User: The target is a phytocyanin domain-containing protein from Acer, possibly just one domain of it, and the binder is a 66-residue minibinder.

Target: MGLKFNKLAFVLVALALLETSTAWTEHVVGDSLGWVVPPGGATPYSYSTWAANYTFNVTDVLVFNFPSGRHDVAEVTKAAFDACNTTSPISRETNSPVNINLNSAGDHYYICTFNNHCARGQKLAINVTSVQSSQFRHQHCL

Starting binder: MSVIKKIIVRNEEDDEIWVFEVREDGIYLYYYDGEWERVLKISREDYEEILKGFIKNGYEVEVVEE

Co-folded model of the target and the binder:
């Protein structure tokens, strides 16, 4: 009849919500803290710790929130990421909020190019996975 | 009102300010960058680790007790 919150209905509603999700996920980098130099220089609020809590799929979006004029978002190579080399980014965005579409699978690297922010831990490495076909056919079987 | 200890942390090269508030109900970490403000409730373990990190990285630390 209507949805009731017993064990079976809860499971079915949870599965339906997951499978009727029509969209990519927005990942707010750093959650409520946003894109800043991590307090104390990285741990425990490192961006690697943040990233470990999520799965990143092709078509997802990263959202970077920061005060404009004090930070930026630069996509860089792994070598530049490891060295915090700010001189030749793949791309650079300065106007917060910055939205980055994840258009390809594989490793992606982001830094802040201001001052020594990258060296102080304002850097993010993620691995983006291909969206595997989680078939919706099961929802349509009768 | 229930603040037991306040610690102000600054970096000379940036305009950002971090403030720890040790209260009776927990420990809070504030971030200020101009009018930009964020707040986290943190564990004692994180408080100790973050504060050590600030000191190790040469931040200016001022303790203000109530």
């Amino acid at each position: 009849m209507g949805l009731k919150f017993n064990k079976l209905a809860f499971v079915l509603v949870a599965l339906a919500l997951l499978e009727t999700s029509t969209a990519w996920t927005e990942h707010v980098v750093g959650d409520s803290l946003g894109w800043v130099v991590p307090p104390g220089g990285a741990t425990p609020y490192s961006y690697s710790t943040w990233a470990a809590n999520y799965t990143f799929n092709v078509t997802d979006v990263l959202v970077f929130n920061f005060p404009s004029g004090r930070h930026d978002v630069a996509e860089v190579t792994k070598a530049a990421f490891d060295a915090c080399n700010t001189t030749s980014p793949i791309s650079r965005e300065t106007n917060s909020p910055v939205n980055i579409n994840l258009n390809s699978a594989g490793d992606h690297y982001y830094i802040c190019t201001f001052n020594n922010h990258c060296a102080r831990g304002q850097k993010l490495a993620i691995n983006v996975t291909s969206v595997q076909s989680s078939q919706f056919r099961h929802q349509h079987c009768l | 009102m229930s603040v037991i200890k306040k610690i102000i942390v600054r970096n000379e090269e940036d305009d950002e300010i971090w403030v720890f508030e040790v209260r009776e109900d927990g420990i809070y970490l504030y971030y200020y960058d101009g009018e930009w403000e964020r707040v986290l409730k943190i564990s004692r373990e994180d408080y100790e680790e973050i504060l050590k990190g600030f000191i190790k990285n040469g931040y200016e630390v001022e303790v203000v007790e109530e």

Where do they meet?

Reply: Mostly on target loops, from S32 to Y45, from N65 to H71 and at N115, plus the helical H117 and R120. All structures and outcomes here are computed, and none comes from a binding measurement.

User: Call the best design so far the reference. What does N11->T do in the first step?

Reply: It is predicted to be tolerated, and the reference stays. Either side chain on binder strand 1 only grazes target R120. Elsewhere, binder E13 gains a salt bridge to R120, and binder R38 loses touch with target L33.

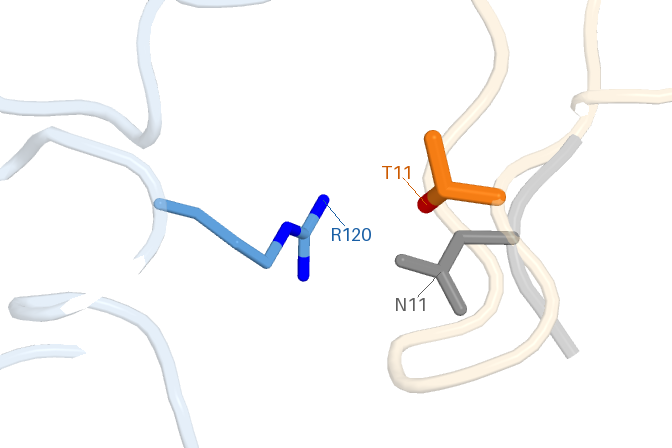
N11->T beside target R120, with the old side chain gray, the new one orange and target residues blue. The close-ups each come from a single predicted structure, whose polar contacts are dashed; the description keeps to bonds found in a majority of the models.

User: What about R38->I with F54->M?

Reply: Predicted affinity is far lower, and the binder cannot be placed reliably. In the reference, R38 on strand 4 hydrogen-bonds to the backbone of target S32 and touches L33, while the binder's helical F54 covers target P39 and G40. Isoleucine cannot make that bond and methionine lacks a flat ring, but either mutation could be responsible.

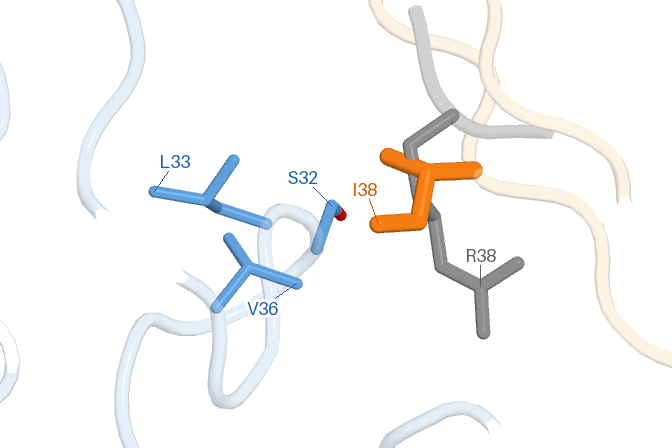
R38->I near target S32, L33 and V36.

User: And D14->L with W18->I?

Reply: This pair ranks far lower, with no trustworthy binding arrangement. The binder's loop residue D14 hydrogen-bonds to target N115 and H117 and forms a salt bridge with R120, none of which a leucine side chain can do. Binder W18 on strand 2 lies against target L33 and P39, where isoleucine offers less surface. Both losses may matter.

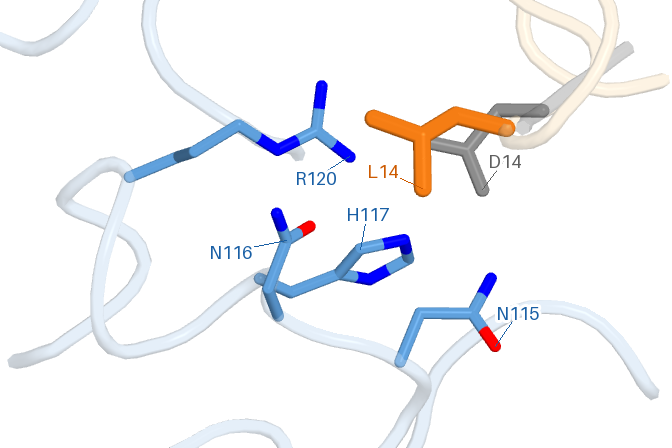
D14->L laid onto the earlier design's pose, with target N115, N116, H117 and R120.

User: How do D33->Q and L40->V fare together?

Reply: The result is expected to be a far stronger binder and becomes the reference. On binder strand 3, Q33 keeps aspartate's contacts with target P67 and R70 and its hydrogen bond to H71, but gives up the salt bridge to R70. On strand 4, V40 meets target Y45 as leucine does. These contacts don't explain the gain, and neither mutation can claim it alone.

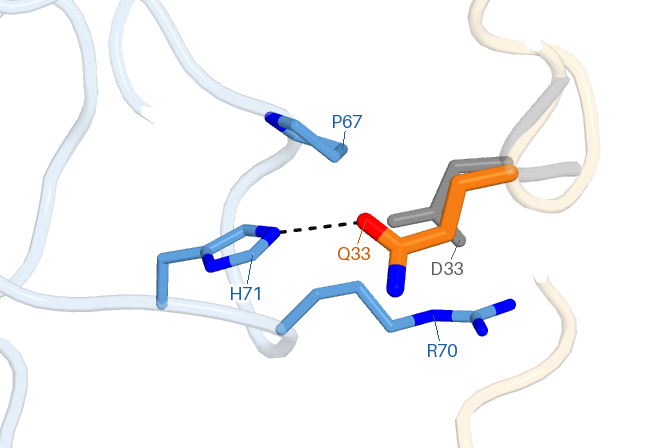
D33->Q with target P67, R70 and H71.

User: What happens with Y31->F?

Reply: Predicted affinity is higher, so F31 joins the reference. Tyrosine on binder strand 3 touches target L33 and V36, and phenylalanine keeps only V36. Binder E49 also gains contact with target A42 and a hydrogen bond to the T43 backbone. Dropping the hydroxyl may suit the nonpolar surroundings or let the binder settle differently.

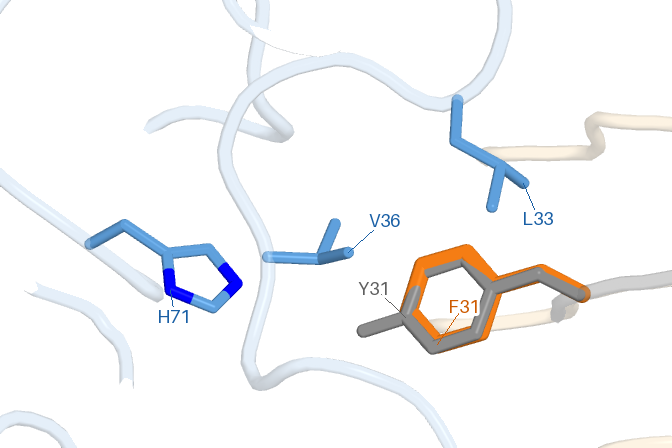
Y31->F near target L33, V36 and H71.

User: And K52->R?

Reply: It ranks about level, leaving the reference as it is. This position on the binder's helix stays positive and makes no lasting target contact with either residue.

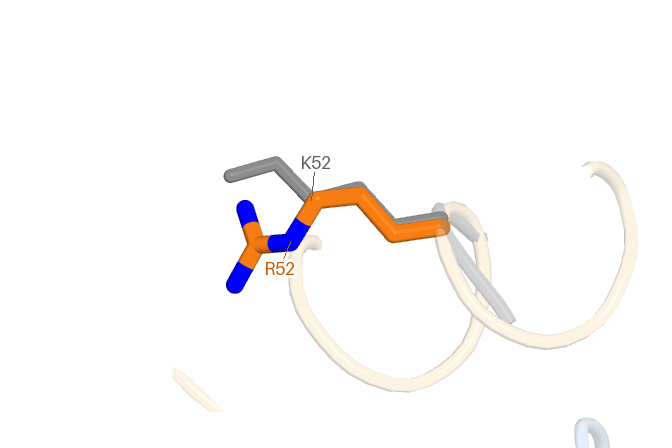
K52->R, with no target residue close enough to draw.

User: What comes of W36->F with I50->V?

Reply: The pair is predicted to be tolerated, but is not carried forward. On binder strand 4, the smaller ring still meets target N65, F66 and P67. On the helix, valine retains isoleucine's contacts with target P39, A42 and Y45. Binder I42 loses touch with Y45 at no evident cost.

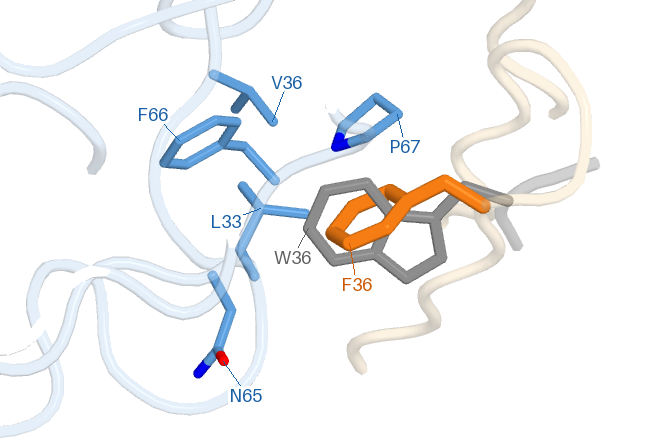
W36->F with target L33, V36, N65, F66 and P67.

User: Suppose N11->T comes with N57->K?

Reply: That is expected to be a weaker binder. T11 still just brushes target R120, while lysine on the binder's helix touches target G40 without asparagine's hydrogen bond to its backbone. Binder E13 and D14 gain hydrogen bonds to target N116 and R70, respectively, but binder D15 loses packing against R70, and binder E49 loses its links to target A42 and T43. Since N11->T alone is neutral on the starting design, lysine is the likelier cause.

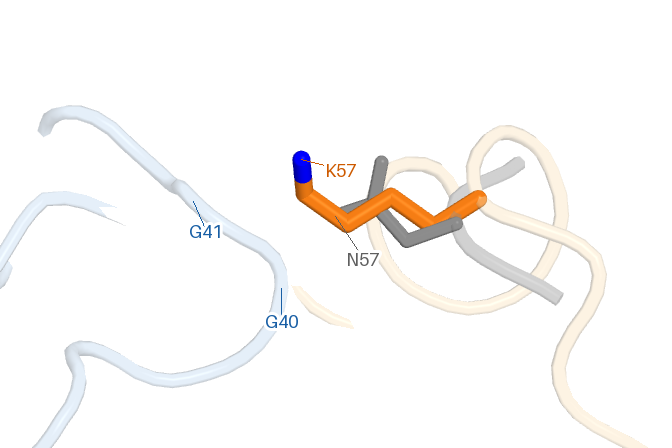
N57->K beside target G40 and G41.

User: What does I42->V do?

Reply: Predicted affinity is about the same, and the reference stays. Both residues reach target Y45 from a binder loop. The hydrogen bond from binder N57 to target G40 disappears here too, so its loss alone probably doesn't explain the previous step.

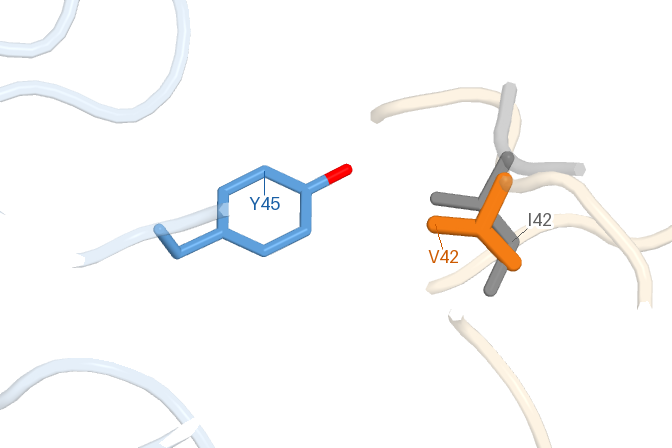
I42->V against target Y45.

User: And V22->F with W36->F?

Reply: They rank alongside the reference without replacing it. Position 22 on binder strand 2 has no stable target contact either way, and F36 again preserves the contacts with target N65, F66 and P67. Binder D46 picks up target Y45, while binder N57 loses its bond to target G40.

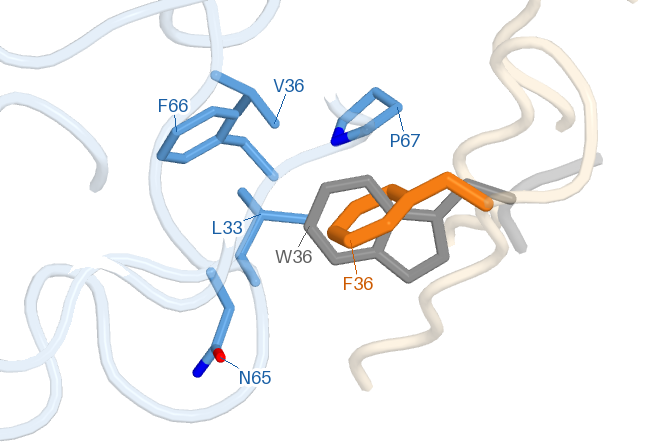
W36->F near target L33, V36, N65, F66 and P67.

User: How about K41->L?

Reply: Removing this charge is predicted to be tolerated, with no gain to keep. Both residues on binder strand 4 only skim target Y45, so leucine probably has little to bury. Binder E49 loses contact with target A42.

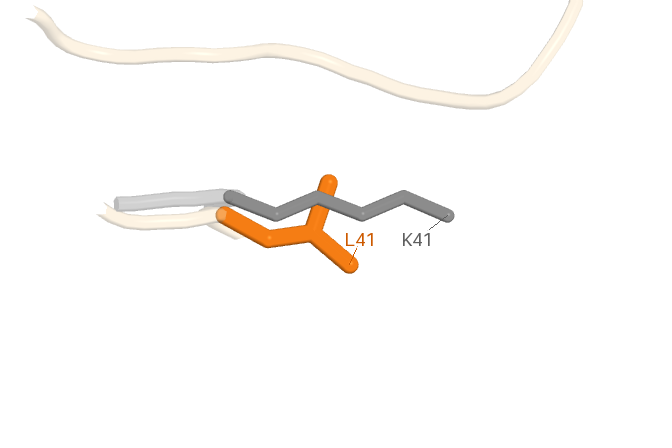
K41->L, with no target residue near enough to show.

User: What follows from E13->D?

Reply: Predicted affinity hardly moves. Glutamate in this binder loop grazes target N115, and the shorter aspartate has no persistent partner, suggesting that the contact is marginal.

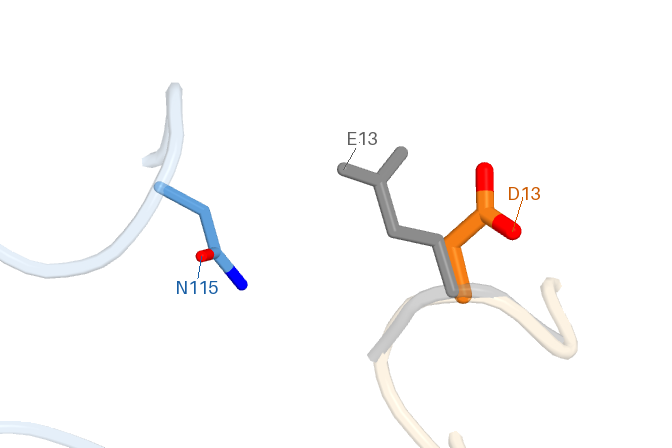
E13->D near target N115.

User: And R38->Q?

Reply: It is expected to bind about as well as the reference. Binder Q38 gives up the hydrogen bond to the target S32 backbone and only brushes S32 and L33. That bond seems dispensable, so the drop in the second step may come from isoleucine specifically, from F54->M or from their combination.

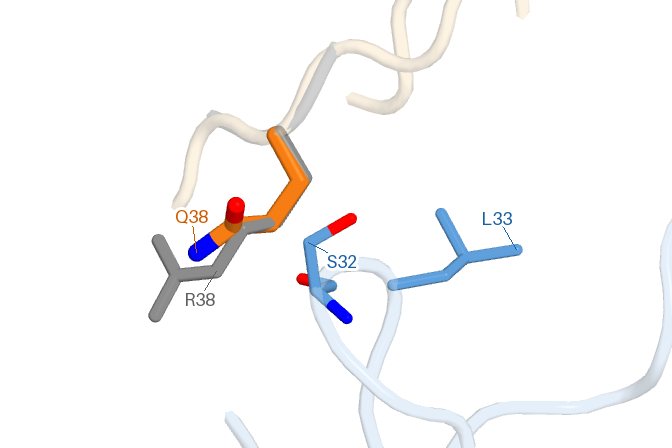
R38->Q beside target S32 and L33.

User: What about D15->M?

Reply: This mutation is predicted to be neutral and is not kept. In the binder's loop, aspartate both rests against target R70 and forms a salt bridge with it. Methionine keeps only the packing, which appears sufficient.

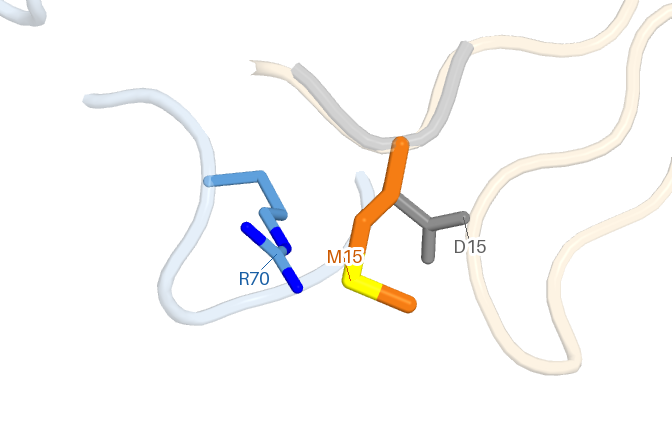
D15->M against target R70.

User: And E24->D with E66->L?

Reply: The ranking is essentially unchanged. Both positions lie in binder loops, with no sustained target contact before or after.

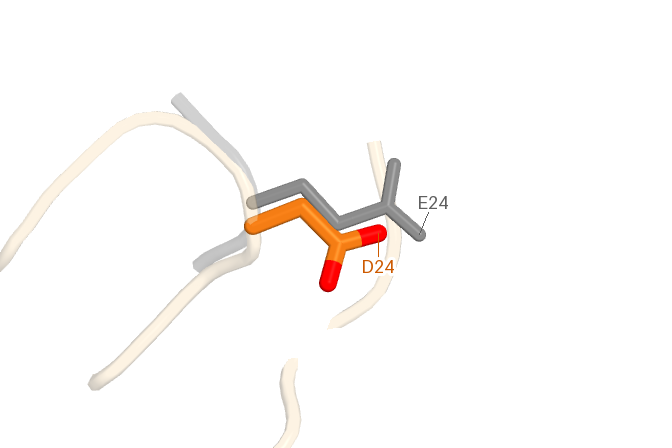
E24->D, with no target residue within drawing range.

User: What does Q33->S do?

Reply: It is predicted to be damaging, so Q33 stays. Binder S33 still touches target P67, but loses R70 and the hydrogen bond to H71. Binder E16 also loses its salt bridge to target R120, and binder E49 its links to target A42 and T43. Serine is probably too short to span a pocket that both aspartate and glutamine reach across.

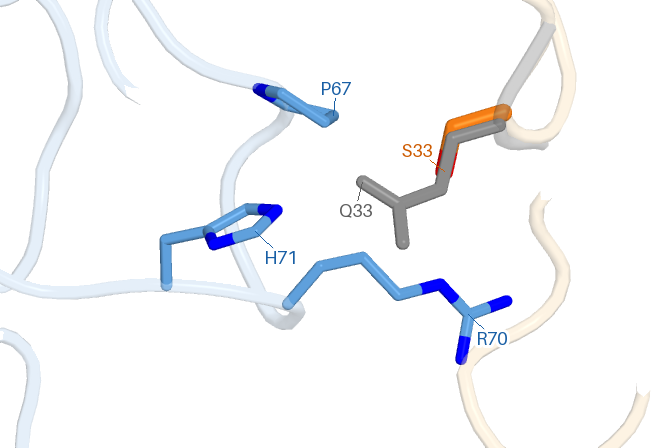
Q33->S with target P67, R70 and H71.

User: Which design is best overall?

Reply: The one carrying Y31->F, D33->Q and L40->V. It ranks far higher than the start, and its interface is predicted with confidence.

Final binder: MSVIKKIIVRNEEDDEIWVFEVREDGIYLYFYQGEWERVVKISREDYEEILKGFIKNGYEVEVVEE

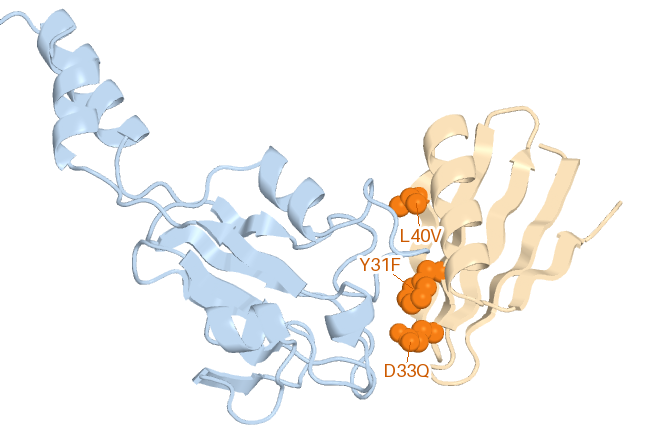
The whole final complex, with the target pale blue, the binder pale orange and side chains that differ from the start as orange spheres.

User: So what does this target want from a binder?

Reply: The predictions favor nonpolar cover for the target loop running from L33 to Y45. Binder W18, L29, I50 and F54 surround target P39, binder V40 and I42 meet target Y45, and phenylalanine suits binder position 31 better than tyrosine beside target V36. Valine is also tolerated at binder positions 42 and 50, as is either tryptophan or phenylalanine at 36, against target N65 to P67.

They also favor a polar side chain at binder position 33 that reaches target R70 and H71, with glutamine in the best design. Acidic binder D14 and E16 pair with target R120, whereas the salt bridges to target R70 appear optional.

The predictions argue against serine at binder position 33, probably lysine at 57, and the pairs D14->L with W18->I and R38->I with F54->M, although the damage within each pair cannot be assigned to one mutation.